# Minibinder edits against an SRPBCC family protein

The target is an SRPBCC family protein from Gemmatimonadota.

Target sequence: MATYTVSVSDLIPASAATCYGIVADYREGHPLIVPPKVFGPLVVEAGGVGAGTRVRFTMTILGITRELVADITEPEPGRKLVEVIEETGAITNFLFDPTRPAETRVTIETIFPLVAGLRGAVERWITERTLPRIYREELQRLAEVCKRRGGATR

Starting binder: DDDDEDFEILRVVLELAKRYPDDFAAEFKRLVDDFRDNDGDEDDEERRRRARRVVRKILRFLRIPFPI

All structures and binding effects described here are computed predictions, not measurements.

## 1. Pro65 to Met and Ile68 to Tyr

Both edits fall in the binder's C-terminal tail. Pro65 rests on the target's Leu68 and Thr88, while Ile68 sits among target residues Tyr26, Val34, Phe39, Leu42, Val55 and Phe57. Predicted affinity is much lower, and the starting design remains the current lead. The variant has no reliable pose. Tyrosine may be too large for that hydrophobic pocket, but either edit could be responsible.

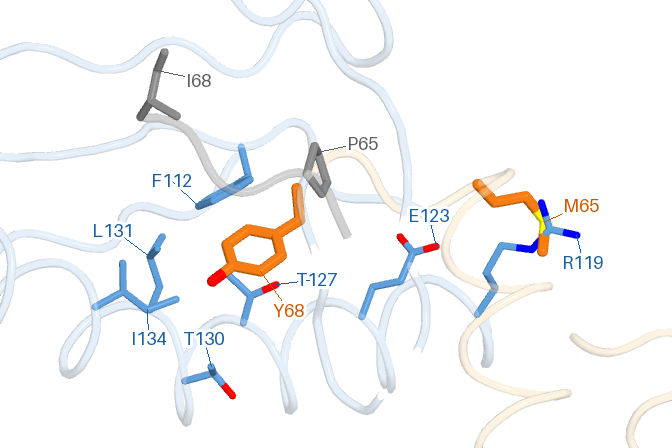
Pro65 to Met and Ile68 to Tyr overlaid on the earlier pose near target Phe112, Thr127 and Leu131, with old side chains gray, new ones orange and target residues blue. These views use one predicted model apiece and draw its polar contacts as dashes; the text goes by what most predictions agree on, which may be fewer bonds.

## 2. Leu62 to Phe

Binder Leu62, just past helix 3, packs against the target's Arg119, Val122 and Glu123, and its backbone hydrogen-bonds to target Arg66. With phenylalanine, predicted affinity falls sharply and the edit is dropped. No dependable binding mode emerges, perhaps because a rigid ring cannot fit against the target helix as leucine does.

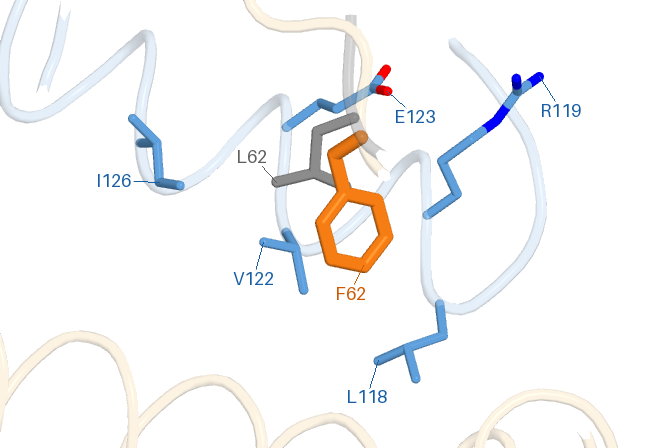
Leu62 to Phe beside target Arg119, Val122 and Glu123.

## 3. Phe28 to Met

In binder helix 2, Phe28 touches the target's Leu118 and Val122. Predicted affinity is higher, so this variant becomes the current lead. Met28 contacts only Leu118, which binder Phe24 now also reaches. A flexible side chain may let its neighbors settle more closely around that leucine.

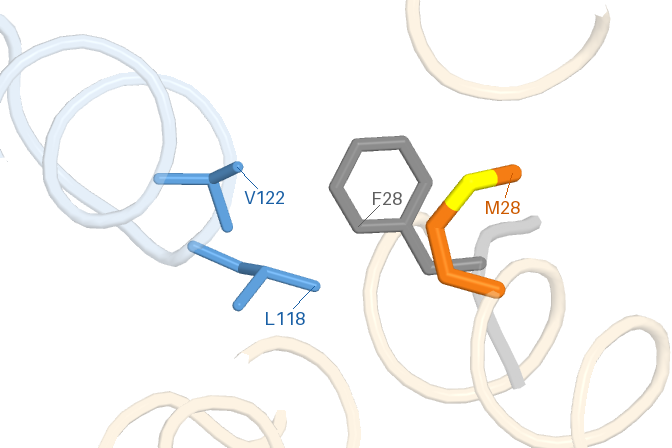
Phe28 to Met with target Leu118 and Val122.

## 4. Val13 to Leu

Val13, in binder helix 1, lies against target Val122. The variant has lower predicted affinity and is set aside. Leu13 keeps that contact and binder Ile9 and Leu59 gain packing, but binder Glu8, Ala25 and Phe61 lose their respective contacts with target Trp125, Leu118 and Arg119. The longer side chain probably nudges the helices out of their preferred fit.

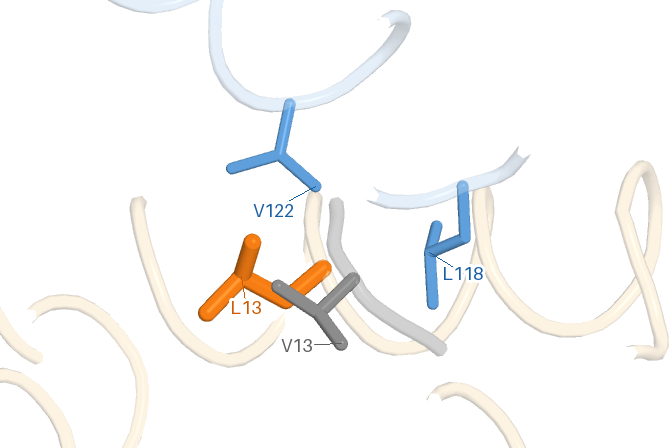
Val13 to Leu with target Leu118 and Val122.

## 5. Leu59 to Val

Binder Leu59, in helix 3, packs against the target's Leu62 and Ile64 and makes a backbone hydrogen bond to its Arg66. Valine gives higher predicted affinity and is carried forward. The packing partners stay the same, the bond to Arg66 shifts to binder Arg60, and binder Ile9 reaches target Trp125, while binder Pro67 loses target Thr110. A shorter hydrophobic side chain may seat the helix more comfortably.

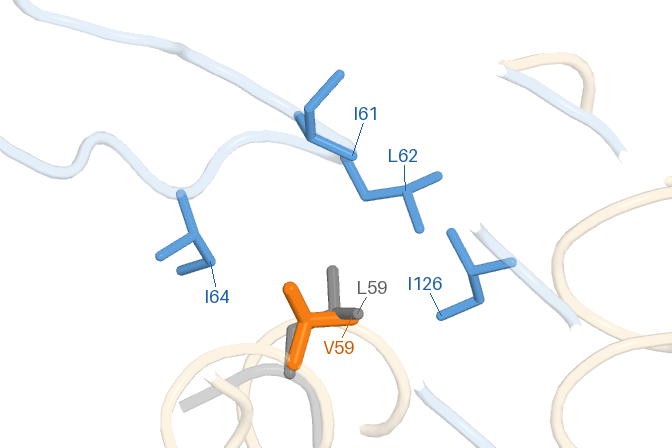
Leu59 to Val with target Ile61, Leu62, Ile64 and Ile126.

## 6. Asp1 to Tyr and Pro65 to Thr

Binder Asp1 has no lasting contact with the target, and in the current lead Pro65 touches target Thr88 and Phe112. Predicted affinity is higher, and both edits are kept. Tyr1 stays unengaged, whereas Thr65 packs against target Leu68 and Thr88 and hydrogen-bonds to the latter. Threonine's hydroxyl offers a plausible explanation, though the paired edits cannot be credited separately.

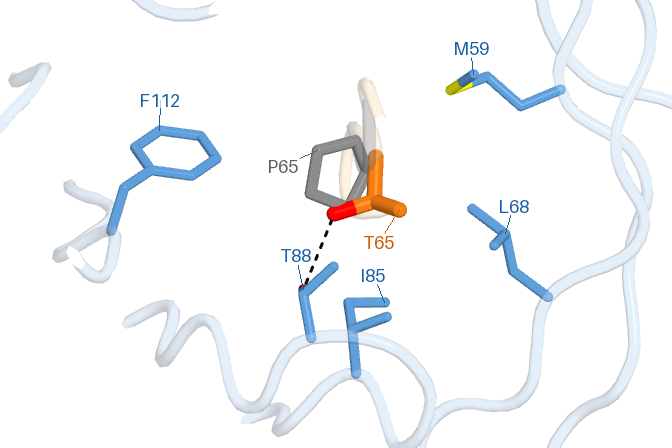
Pro65 to Thr near target Leu68, Thr88 and Phe112.

## 7. Asp2 to Glu

Asp2, at the binder's N-terminus, has no steady partner on the target. Predicted affinity is essentially unchanged, and the current lead stands. Glu2 finds no partner either, as expected of a conservative edit outside the interface.

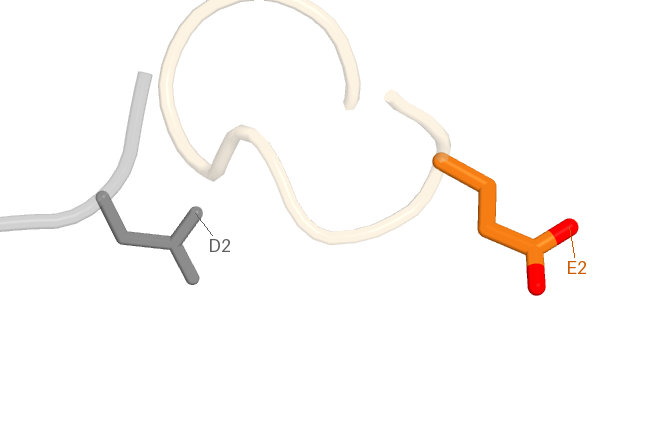
Asp2 to Glu, with the old binder overlaid on the new pose and no target residue near enough to draw.

## 8. Ile64 to Val

The binder's tail residue Ile64 leans on target Glu123 and Ile126. Valine leaves predicted affinity about the same and is not adopted. It keeps both partners and adds target Ile61, although binder Arg60 and Thr65 lose their hydrogen bonds to target Arg66 and Thr88. A smaller branched hydrophobe appears sufficient here.

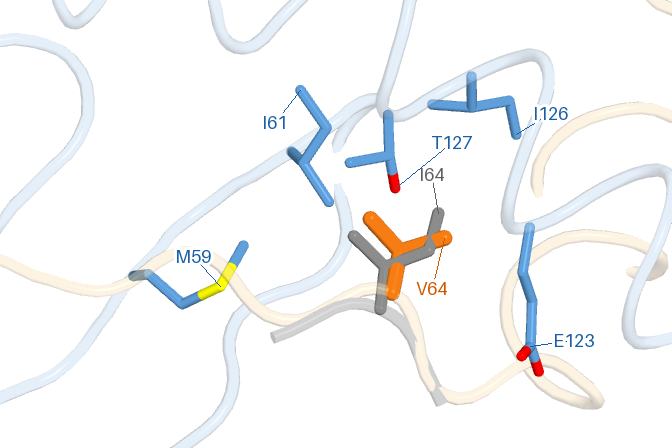
Ile64 to Val with target Ile61, Glu123 and Ile126.

## 9. Phe66 to Val

Binder Phe66 sits in a largely hydrophobic site formed by target Phe39, Met59, Ile61, Thr127, Thr130, Leu131 and Ile134. There is little change in predicted affinity, so the current lead keeps phenylalanine. Val66 loses the threonines but retains the hydrophobic partners, and binder Ile64 and Thr65 give up some packing. The site seems not to require an aromatic ring.

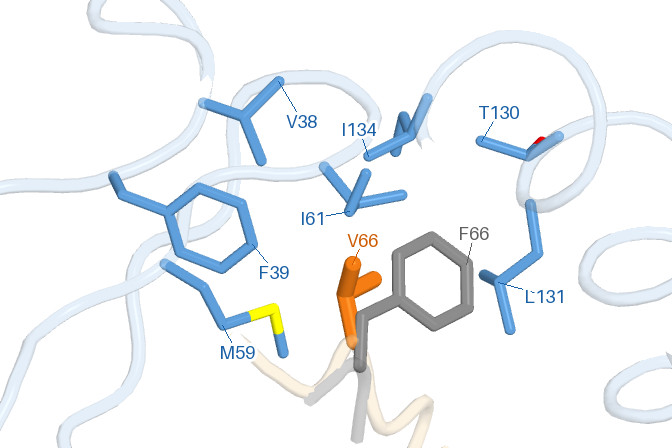
Phe66 to Val among target Phe39, Met59, Ile61, Leu131 and Ile134.

## 10. Asp2 to Glu and Phe61 to His

Binder Asp2 is unengaged, and Phe61, at the end of helix 3, hydrogen-bonds to target Arg119 through its backbone. Predicted affinity holds level, and neither edit is retained. Glu2 remains free and His61 keeps the bond, which presumably depends little on the side chain.

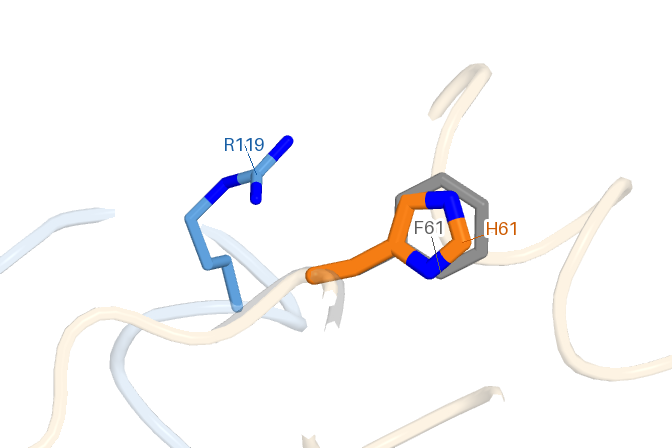
Phe61 to His beside target Arg119.

## 11. Ile64 to Gly

This edit removes the binder side chain that touches target Glu123 and Ile126. Predicted affinity is much lower, and the variant is discarded. The pose shifts: Gly64 makes only backbone hydrogen bonds, to target Arg66 and Glu123, and binder Ala17 and Asp22 let go of target Leu118. Lost hydrophobic packing and a more flexible tail are likely causes.

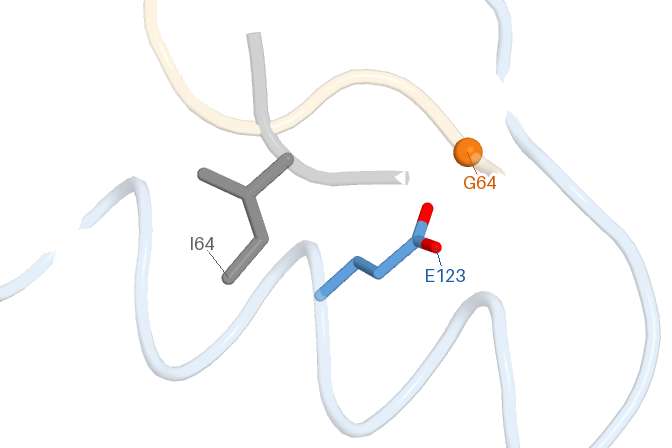
Ile64 to Gly near target Glu123, with the old binder overlaid on the new pose.

## 12. Leu62 to Tyr

Binder Leu62 still nestles against target Arg119, Val122 and Glu123. Tyrosine brings a large drop in predicted affinity, so leucine stays. As with phenylalanine, the binder cannot be placed with confidence, which suggests that this site lacks room for an aromatic ring, with or without a hydroxyl.

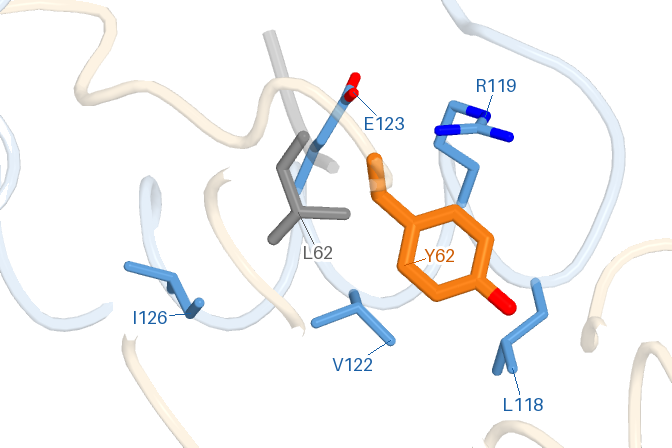
Leu62 to Tyr overlaid on the earlier pose, beside target Arg119, Val122 and Glu123.

## 13. Phe61 to His

Here the edit is made alone, at the binder residue whose backbone bonds to target Arg119. Predicted affinity is comparable to that of the current lead, which stays in place. The bond survives, and binder Arg63 gains a salt bridge to target Glu87 without evident benefit. The backbone again seems to be what this position contributes.

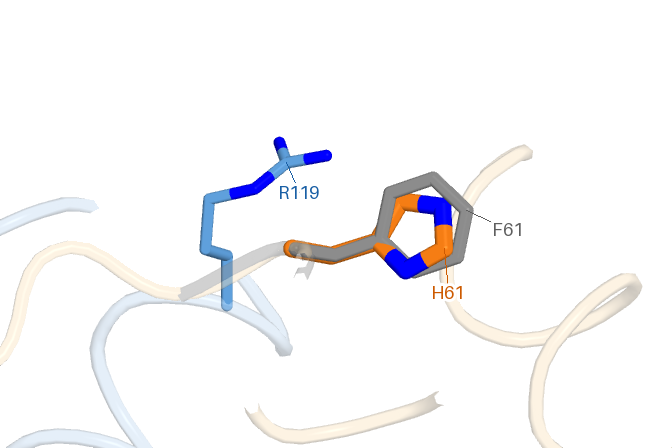
Phe61 to His, made alone, with target Arg119.

## 14. Glu5 to Leu

In the current lead, Glu5 of binder helix 1 only grazes target Thr130 and Arg133. The edit makes no real difference to predicted affinity and is not kept. Leu5 packs against target Leu62, Trp125 and Arg129, but binder Ala17, Phe66 and Pro67 each shed some packing. Those losses may cancel the gain.

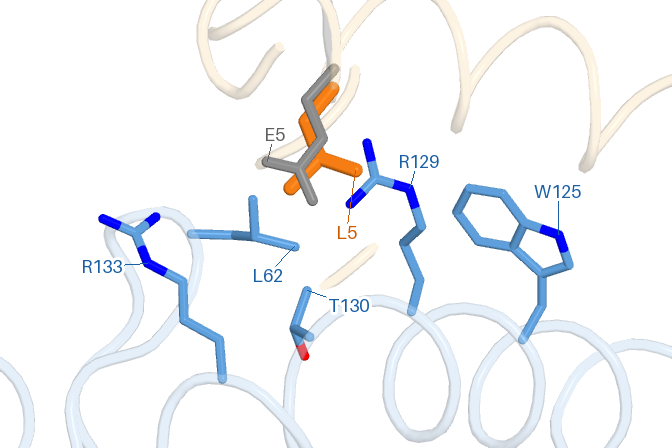
Glu5 to Leu near target Leu62, Trp125 and Arg129.

## 15. Tyr1 to Asp and Asp6 to Ala

Neither Tyr1 nor Asp6, early in binder helix 1, holds a contact with the target. Predicted affinity is again steady, leaving the current lead as it is. The new residues are equally unengaged. Tolerance of the restored Asp1 hints that Thr65 mattered more in variant 6, although the accompanying Ala6 prevents a clean comparison.

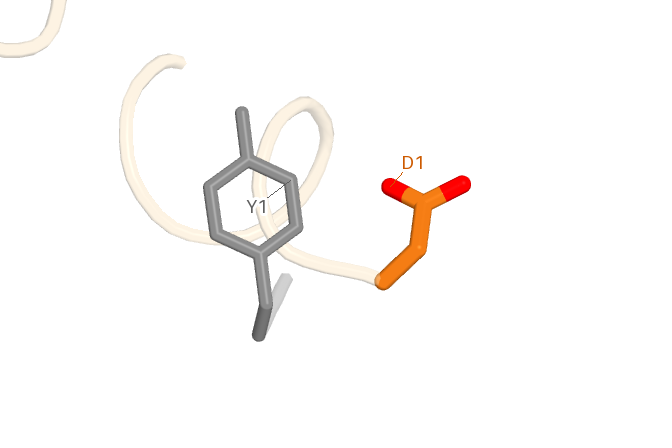
Tyr1 to Asp, with the old binder overlaid on the new pose and no target residue within drawing range.

## 16. Ile68 to Val

The binder's terminal Ile68 occupies the hydrophobic pocket around target Phe39 and Phe57, with backbone hydrogen bonds to target His30 and Glu83. With valine, predicted affinity is about equal, and isoleucine is retained. Val68 keeps those bonds and much of the packing, losing target Tyr26 and Val55 but touching His30. The pocket apparently tolerates a slightly smaller aliphatic group.

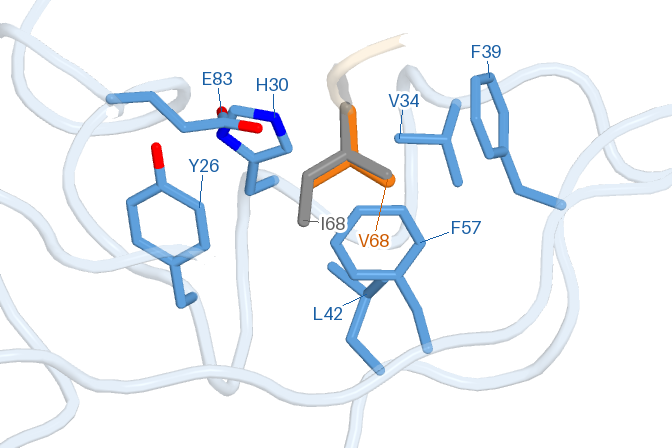
Ile68 to Val among target His30, Val34, Phe39, Leu42, Phe57 and Glu83.

## 17. Tyr20 to His and Arg63 to Pro

Binder Tyr20, in the loop after helix 1, covers target Gly117, Leu118 and Ala121, while Arg63 in the tail bonds to target Glu123 through its backbone. Together the edits leave predicted affinity much as it was, and neither goes forward. His20 covers the same patch. Pro63, lacking an amide hydrogen, loses the bond but packs against target Val115, Arg119 and Glu123, which may compensate.

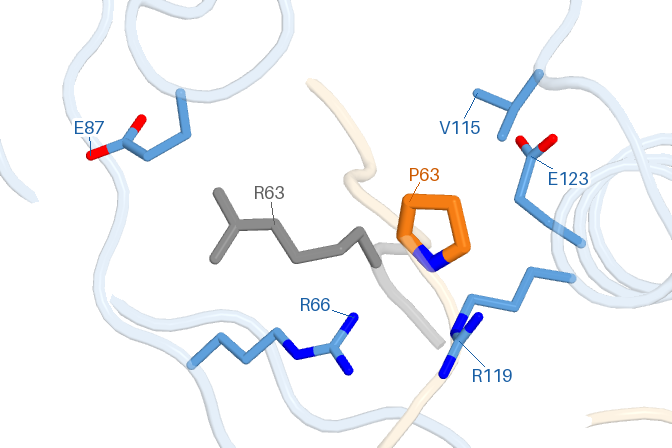
Arg63 to Pro near target Val115, Arg119 and Glu123.

## 18. Glu5 to Met

Binder Glu5 lies at the rim of the interface, brushing target Thr130 and Arg133. Methionine has no appreciable effect on predicted affinity and is passed over. It reaches target Trp125 and Thr130, while binder Ala17 and Asp22 lose target Leu118. As with leucine, packing gained here seems to be offset elsewhere.

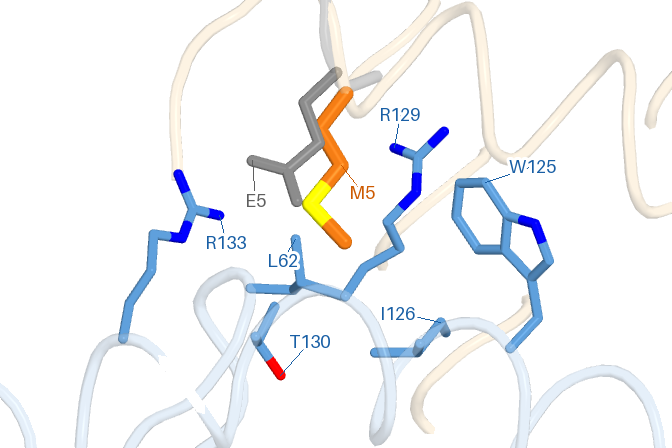
Glu5 to Met near target Trp125 and Thr130.

## 19. Ile64 to Ser

Serine puts a small polar group where binder Ile64 meets target Glu123 and Ile126. Predicted affinity is far lower, and the edit is rejected. No trustworthy pose results. Since valine is tolerated and glycine is not, this position probably needs a branched hydrophobic side chain.

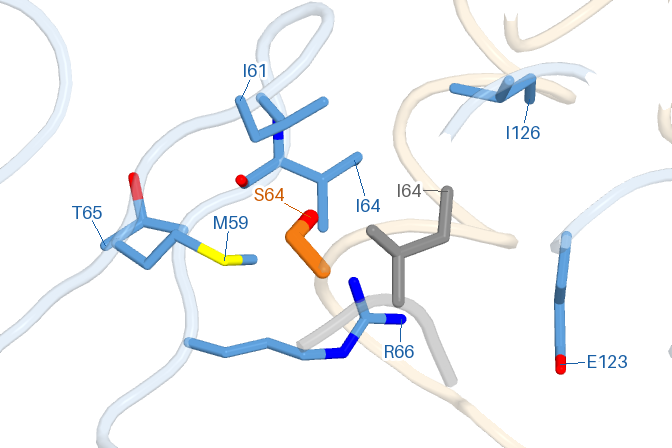
Ile64 to Ser overlaid on the earlier pose, near target Ile61, Glu123 and Ile126.

## The final design and what the target favors

The best design is variant 6, which carries Asp1 to Tyr, Phe28 to Met, Leu59 to Val and Pro65 to Thr. Its predicted affinity is much higher than that of the starting design, and its interface is modelled with confidence.

Final binder: YDDDEDFEILRVVLELAKRYPDDFAAEMKRLVDDFRDNDGDEDDEERRRRARRVVRKIVRFLRITFPI

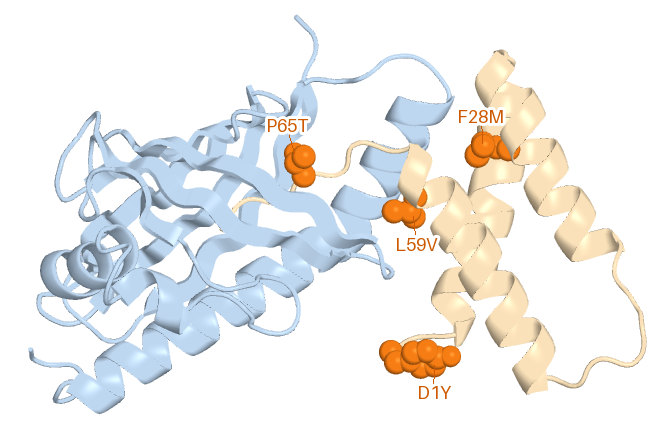
The final complex, with the target pale blue, the binder pale orange and side chains that differ from the start as orange spheres.

The predictions favor a binder whose tail, positions 62 to 68, lies in the target's hydrophobic sites and is secured by backbone hydrogen bonds to target Arg66, Glu123, His30 and Glu83. On the binder, they favor leucine at 62, isoleucine or valine at 64 and 68, and a hydrophobe at 66, where valine does about as well as phenylalanine. Threonine at 65 appears to suit target Thr88, though it was never tested alone.

The binder's helices cover target Leu118, Val122 and Trp125 and the nearby Leu62 and Ile64. Here the predictions favor modest hydrophobic side chains: valine at binder positions 13 and 59, and methionine at 28. The edits tried at binder positions 2, 5 and 61 make little difference. The choices to avoid, as modelled, are aromatic rings at 62, glycine or serine at 64, leucine at 13, and the pairing of Met65 with Tyr68.